# Side-chain requirements at the interface of a minibinder with the ribonuclease VapC

## The starting design and its site

The starting design was a helical minibinder of 67 residues, set against a partly helical, partly looped surface of the bacterial ribonuclease VapC.

Target sequence: MTRYLCDTNCLIASVCDWHEHHARTHAEVQRRNRAGQQLVLATHSLAEIYAVLTRLPPPRRMRGQDALTLIEGNWSDTPATHLTARETWDALRSAQLRNVRGGQMYDALIATAALKARSSAILTWNHRNFEPFAGDIRIESPP

Starting binder sequence: MSEEDVEEIERLFSSGRIGELREAIRKLMEEKGLSEEEIIRRLGERNPKLARQVLRIYREIARELAQ

Co-folded model of the target and the binder:
């Protein structure tokens, strides 16, 4: 079974119709589902989605219970890859060697989880953030 | 609960409009006497994941109304 991960922005885009990329991201995720591809999560993406949704500017800001409802309703049955403490330290060392900076570190953790899960691809609107991993895993964008 | 109500619930959830979904459920409870049994009957087989979330929201609203 072909497996792929989405970065946090793609996950939010796929389920929130206010997102500028919603239509294209939603359609691509649905296409992959129909094609029998398996979405896998990096476990930290769940926390990151919650953090983003609860801090949006009004009127889009979600109450915690609504953010949790959205996350559970969409992904409670989705396989998730957890990074151990050791794997996280290794990801930090790799990120330093690759000159990863700022919030790009969370994308590096997504890429690390994707490799751990032996996924075929990462789906993202920020292809550039994943270029350091392009030799090891396909980096794709919704069409 | 009409077919139109079911379709609206499905649309709101699939669009990530959870606040609006909550208010739609509240309105059905207040105006049409929506029950847990009706949610299970109308959504349980059709869309089990959505049914779970609608039941969760229903119970949250019911607790608020009891206070």
């Amino acid at each position: 079974m072909t497996r792929y991960l989405c970065d946090t922005n793609c996950l939010i885009a796929s389920v929130c119709d206010w997102h500028e990329h919603h239509a294209r991201t939603h359609a691509e995720v649905q296409r992959r589902n129909r094609a029998g591809q398996q979405l896998v999560l990096a476990t930290h993406s769940l926390a990151e989605i919650y953090a983003v949704l609860t801090r949006l500017p009004p009127p889009r800001r979600m109450r915690g219970q609504d953010a949790l409802t959205l996350i559970e309703g969409n992904w409670s049955d989705t396989p998730a890859t957890h990074l151990t403490a050791r794997e996280t330290w290794d990801a930090l060392r790799s990120a330093q060697l690759r000159n990863v900076r700022g919030g790009q570190m969370y994308d590096a953790l997504i890429a690390t989880a994707a490799l751990k899960a032996r996924s075929s691809a990462i789906l993202t609107w920020n292809h550039r953030n994943f270029e350091p991993f392009a030799g090891d895993i396909r980096i794709e964008s919704p069409p | 609960m009409s077919e139109e109500d079911v379709e609206e619930i499905e649309r709101l959830f699939s669009s990530g409009r959870i606040g609006e979904l909550r208010e739609a459920i509240r309105k059905l409870m207040e105006e049409k006497g929506l029950s847990e049994e009706e949610i299970i009957r109308r959504l349980g087989e059709r869309n089990p994941k959505l049914a779970r979330q609608v039941l969760r929201i229903y119970r949250e609203i019911a607790r608020e109304l009891a206070q």

The structures and effects described here are a structural model's predictions, plausible but unverified by measurement.

The end of the binder's first helix and the following loop ran alongside target V15 and D17. From helix 2, binder I18 lay against target M62, D66, T69 and L70, while binder R22 reached toward target D66. Helix 4 faced the target's helical stretch from Q65 to G73. Each step made one edit to the working design, meaning the best design up to that point.

## The first loop and the surface around target G73

The first edit, G16I, replaced a loop glycine whose backbone formed a hydrogen bond with that of target V15. The variant was predicted to lose much of its affinity, and was set aside. It could not be placed reliably on the target. Glycine adopts backbone angles that are difficult for a β-branched residue, so isoleucine may have distorted the loop or simply lacked room.

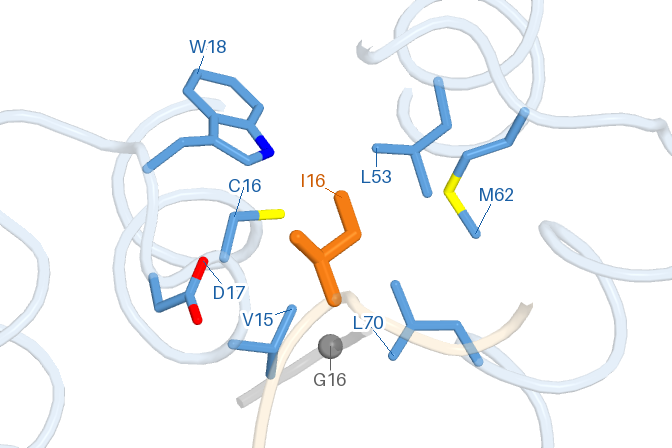
G16I near target V15, C16, D17 and W18, with the old side chain in gray, the new one in orange and target residues in blue. The close-ups each come from a single predicted structure, whose polar contacts are dashed; the text counts only contacts that most of the models share.

K49F changed a helix 4 lysine that donated a hydrogen bond to the backbone of target G73. Predicted binding went down sharply, and the lysine stayed. No dependable bound arrangement emerged. Phenylalanine has no side-chain donor for a backbone carbonyl, and its rigid ring was probably a poor substitute for a flexible chain.

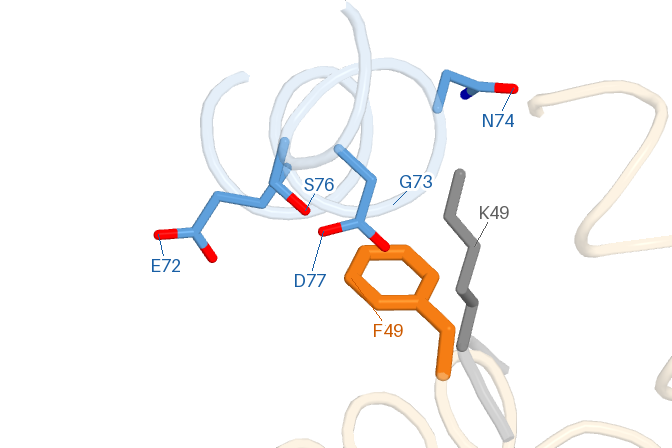
K49F beside target E72, G73, N74 and D77.

In the loop, R17N replaced an arginine that lay against target D17 and formed a salt bridge with it. When asparagine was put into the binder, modelled affinity fell steeply, and the edit was dropped. The binder's position became uncertain. Asparagine is short and neutral, and presumably could supply neither the reach nor the charge that suited the aspartate.

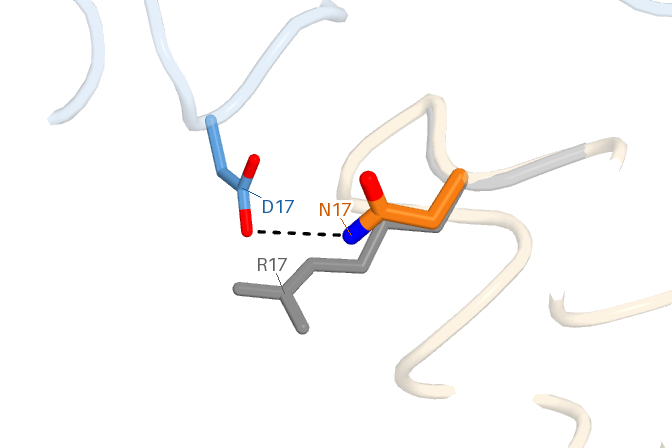
R17N and target D17.

F13L altered the helix 1 phenylalanine that rested on target G73. With this edit, the computed association seemed to deteriorate greatly, so phenylalanine was retained. The complex again lacked a trustworthy geometry. A glycine leaves the surface of a helix exposed, and a flat ring may have covered this patch better than a smaller, branched leucine could.

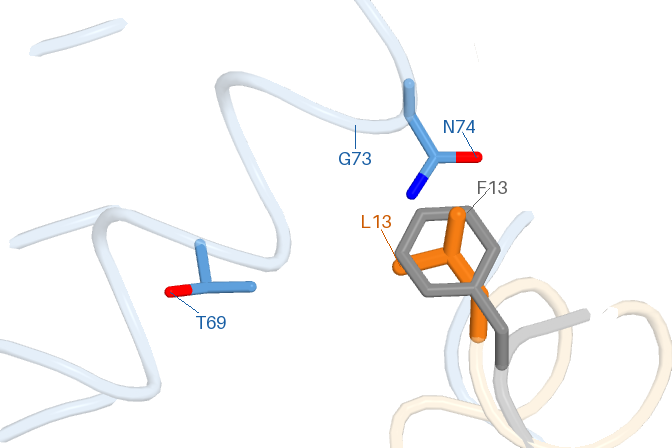
F13L facing target T69, G73 and N74.

## Charged positions along the target helix

R56K exchanged one base for another in helix 4, where the arginine formed a salt bridge with target E72. Of the two designs, the variant was predicted to bind more tightly, and it became the working design. The lysine made the same salt bridge, so the contacts did not explain the gain.

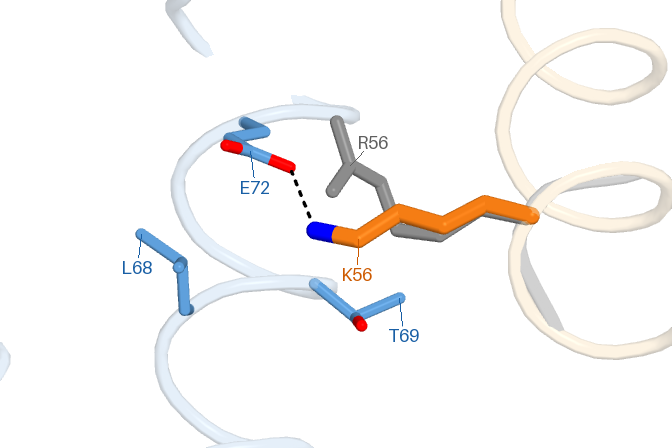
R56K near target L68, T69 and E72.

R22E reversed the charge of an arginine that paired with target D66 and leaned on Q65, but also sat near the like charge of target R63. The variant was predicted to bind far less avidly than the working design, and was discarded. Its placement was unreliable. Any relief of repulsion from R63 was apparently outweighed by losing the salt bridge and setting an acid beside D66.

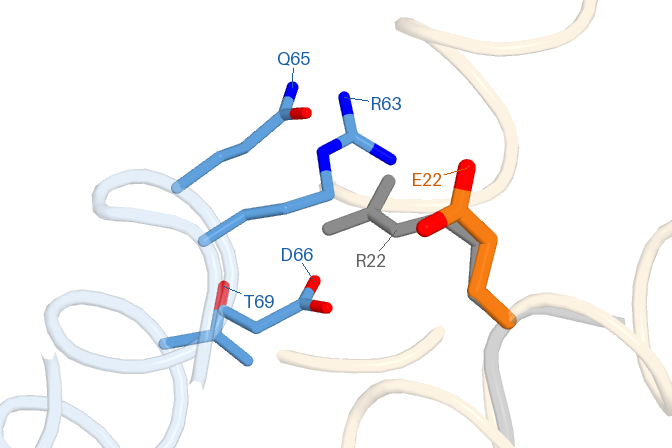
R22E laid onto the earlier design's pose, with target R63, Q65, D66 and T69.

E64P replaced a glutamate late in helix 4 that only grazed target R63. The variant was expected to lose affinity, and was not kept. The proline had no lasting contact with the target. It may have disturbed the helix, since proline lacks an amide hydrogen, or removed a mild attraction to R63.

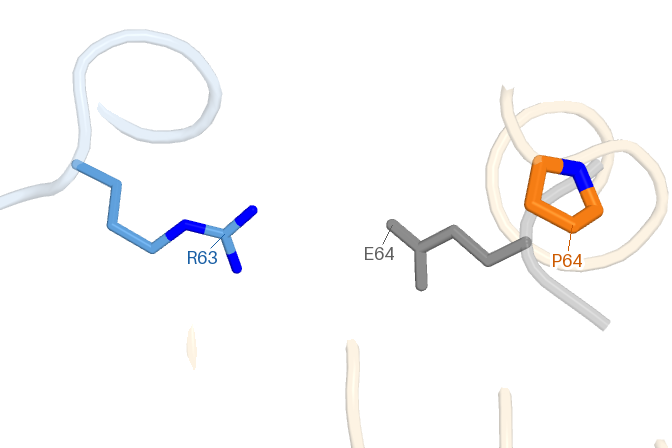
E64P and target R63.

R22Y put an aromatic residue in place of the arginine that touched target Q65 and paired with D66. Computed binding dropped heavily, and the arginine remained. No convincing bound position was found. Because a neutral ring fared poorly just as an acid had, the missing positive charge beside D66 was the simplest explanation for both.

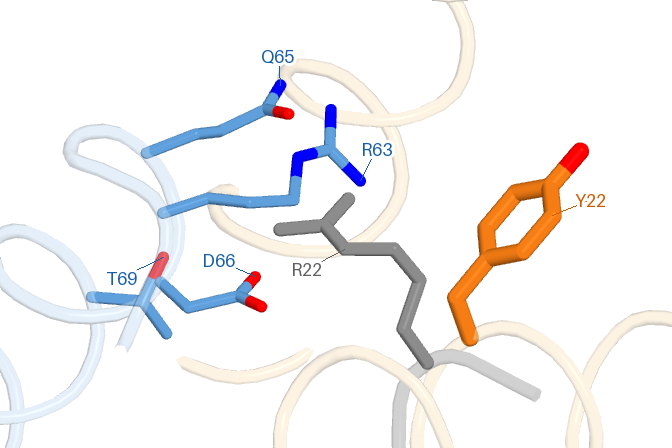
R22Y laid onto the earlier design's pose, with target R63, Q65, D66 and T69.

E64D shortened the glutamate that brushed target R63. On introducing aspartate, predicted affinity held, and the working design was left unchanged. Like proline, aspartate made no persistent target contact. The glancing touch therefore seemed dispensable, and the cost of proline more likely lay in the backbone or the lost charge.

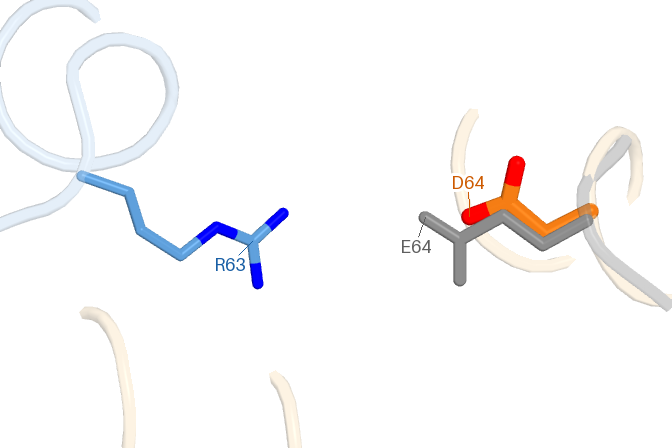
E64D and target R63.

## The turn between helices 1 and 2

G16I was next made in the design carrying R56K, where the glycine still bonded to the backbone of target V15. The modelled association seemed to deteriorate severely, and the edit was rejected. As before, the binder had no well-defined position, consistent with a local need for glycine that the change in helix 4 did not relieve.

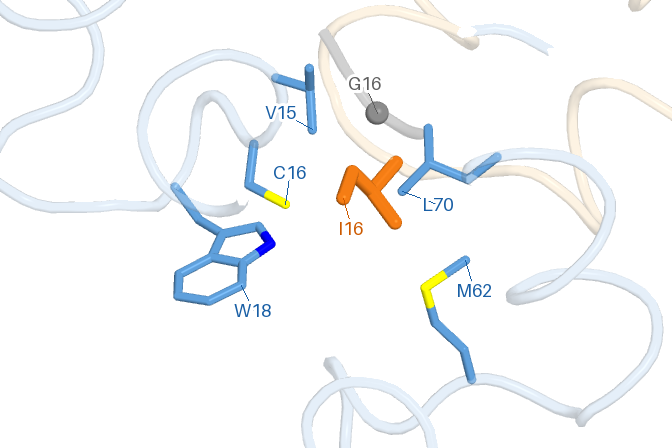
G16I among target V15, C16, W18, M62 and L70.

G19P changed a glycine near the start of helix 2 that made only marginal contact with target D66. The variant and the working design were predicted to bind about equally, and glycine was kept. Proline touched D66 just as lightly, while binder K49 regained its hydrogen bond to target G73, which had lapsed in the working design. Proline was probably tolerated because the first turn of a helix does not need its missing amide hydrogen.

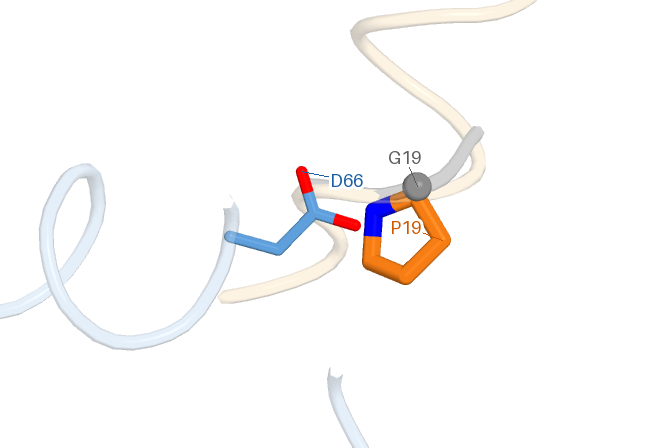
G19P beside target D66.

S15Y enlarged the serine at the end of helix 1, which lay against target D17 and shared a backbone hydrogen bond with it. The variant was predicted to bind less avidly than the working design, and was not adopted. Tyrosine preserved both interactions, so the contacts offered no clear cause, although its bulk may have been awkward here.

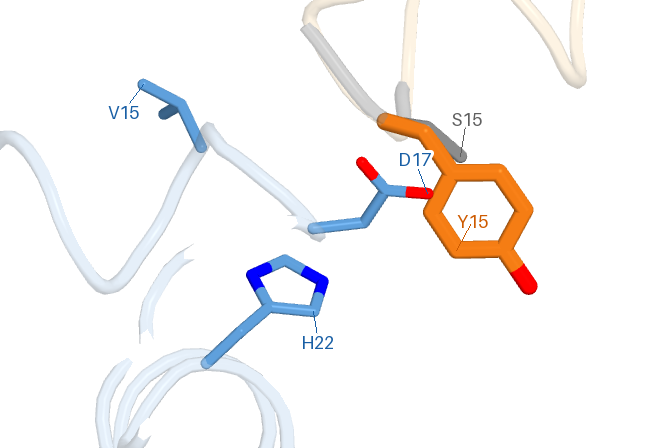
S15Y near target V15, D17 and H22.

S15G removed the side chain of the same serine, which adjoined target D17. The variant was predicted to gain affinity, and it became the working design, now R56K+S15G. Glycine kept the backbone hydrogen bond but gave up the packing, and binder R17 recovered the close contact with D17 that it had made at the start. Taken with the tyrosine result, this suggested that the position worked through its backbone, and that less bulk helped the loop settle.

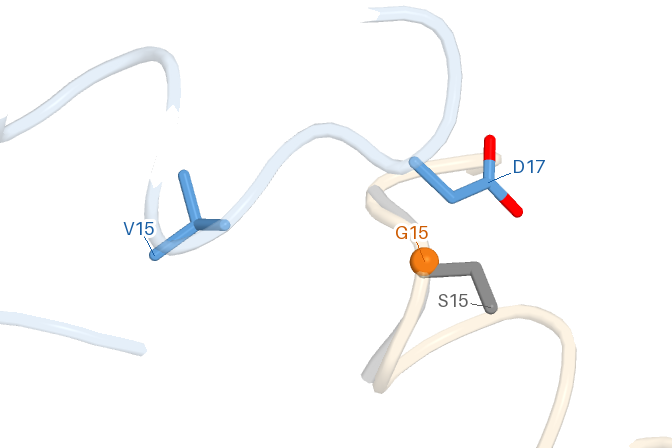
S15G beside target V15 and D17.

## Helices 2 and 4 and the periphery

A62K added a charge at a helix 4 alanine that had no regular contact with the target. Predicted binding stayed where it was, and the edit was not carried forward. The lysine likewise found no partner, as might be expected of a position outside the interface.

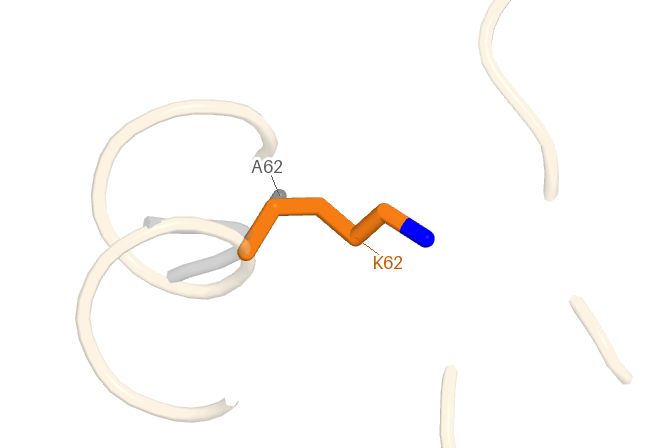
A62K, with no target residue close enough to be drawn.

R22E was then made in the R56K+S15G design, again replacing the arginine that lay by target R63 and Q65 and paired with D66. When glutamate was introduced, computed affinity fell a long way, and arginine was retained. The bound geometry was once more unresolved, suggesting that gains elsewhere could not offset a charge mismatch at D66.

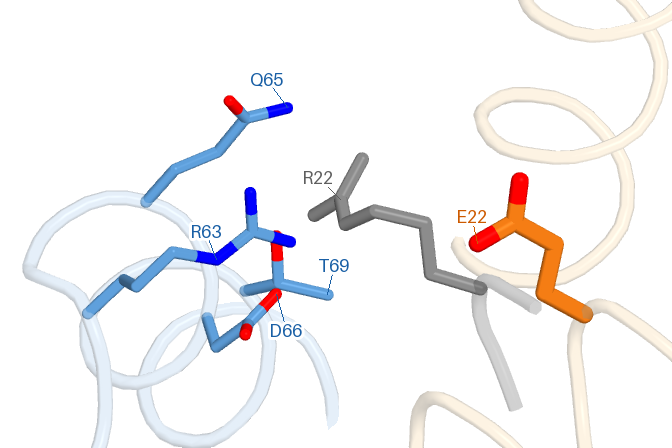
R22E near target R63, Q65, D66 and T69.

Q53I replaced a helix 4 glutamine that, in the working design, rested only on target G73. With isoleucine, the predicted association seemed to improve, and the edit joined the working design. The new side chain lay against both G73 and T69, a contact the glutamine had made at the start. A compact hydrophobe probably suited the threonine methyl group and the bare glycine surface better than a flexible amide did.

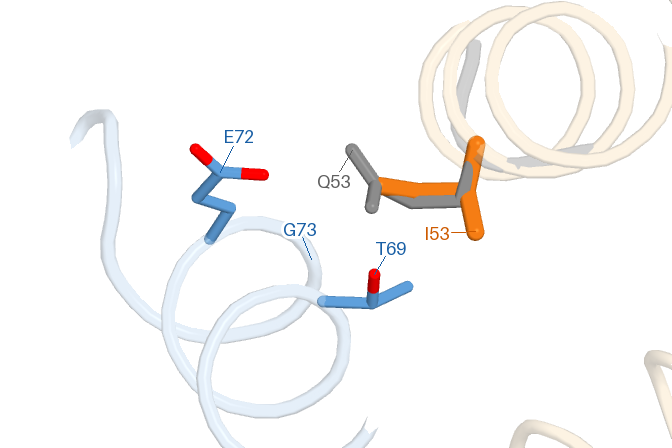
Q53I facing target T69, E72 and G73.

S35T added a methyl group to a loop serine that did not engage the target. The two designs were expected to bind about the same, so serine stayed. Threonine also remained out of contact, and this conservative change presumably left the fold intact.

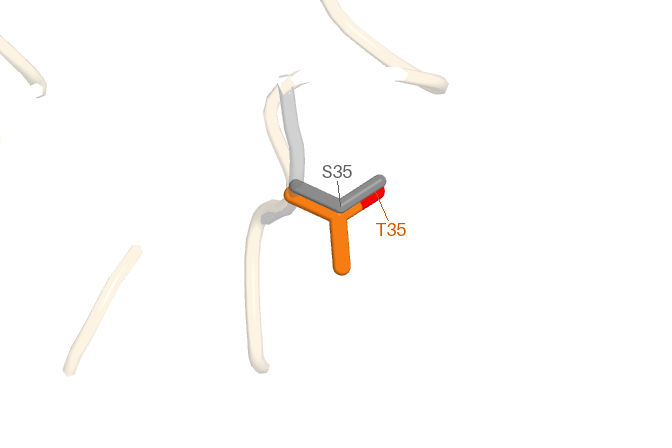
S35T, with no target residue close enough to be drawn.

K56P replaced the helix 4 lysine that paired with target E72. The variant was predicted to bind much less avidly than the working design, and was abandoned. Proline made no stable target contact, and other packing contacts disappeared: binder K49 with target N74, binder I57 with target T69, and binder E60 with target Q65. Losses on both sides of the edit suggested that proline had bent or shifted the helix as well as removing the salt bridge.

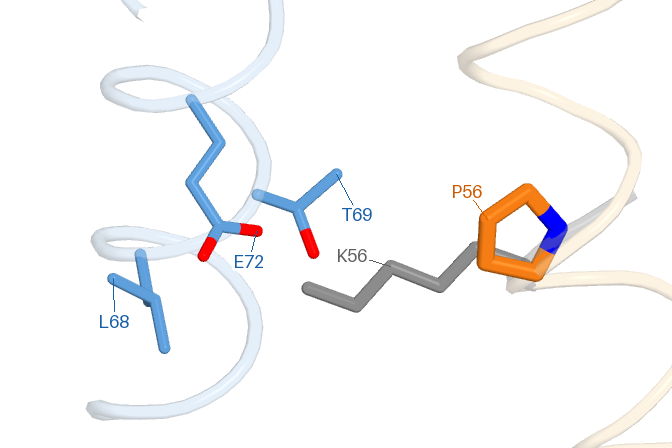
K56P near target L68, T69 and E72.

## What the target asks of a binder

The best design carried S15G+Q53I+R56K. It was predicted to bind far better than the starting design, and its interface was modelled with confidence.

Final binder sequence: MSEEDVEEIERLFSGGRIGELREAIRKLMEEKGLSEEEIIRRLGERNPKLARIVLKIYREIARELAQ

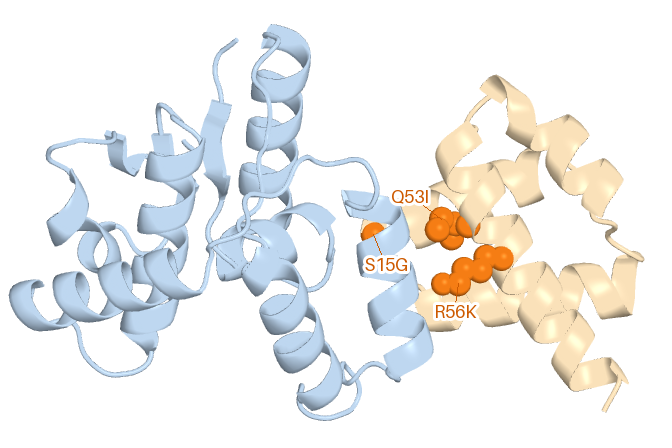
The whole final complex, with the target in pale blue, the binder in pale orange and the side chains that differ from the start as orange spheres.

The predictions favored basic side chains opposite the target's acids: binder R17 at D17, R22 at D66, and K56, in preference to arginine, at E72. Binder K49 supplied hydrogen bonds to the backbone of target G73 and N74. The final model also showed binder R52 pairing with target D77 and binder E60 bonding to target Q65, though neither position was edited.

Between these polar contacts, the predictions favored nonpolar cover for target T69 and G73, with an aromatic ring at binder position 13 and isoleucine at 53. Binder I57 also lay on T69, and I18 spanned target M62, D66, T69 and L70, but these two were likewise untested. Beside target V15 and D17, glycines at binder positions 15 and 16 were preferred, leaving the backbone to make the hydrogen bonds.

The changes to avoid, on these predictions, were bulk at binder positions 15 and 16, loss of positive charge at 17, 22 or 49, leucine in place of the ring at 13, and proline in helix 4 at 56 or 64. Proline at 19, threonine at 35, lysine at 62 and aspartate at 64 were tolerated but brought no expected gain.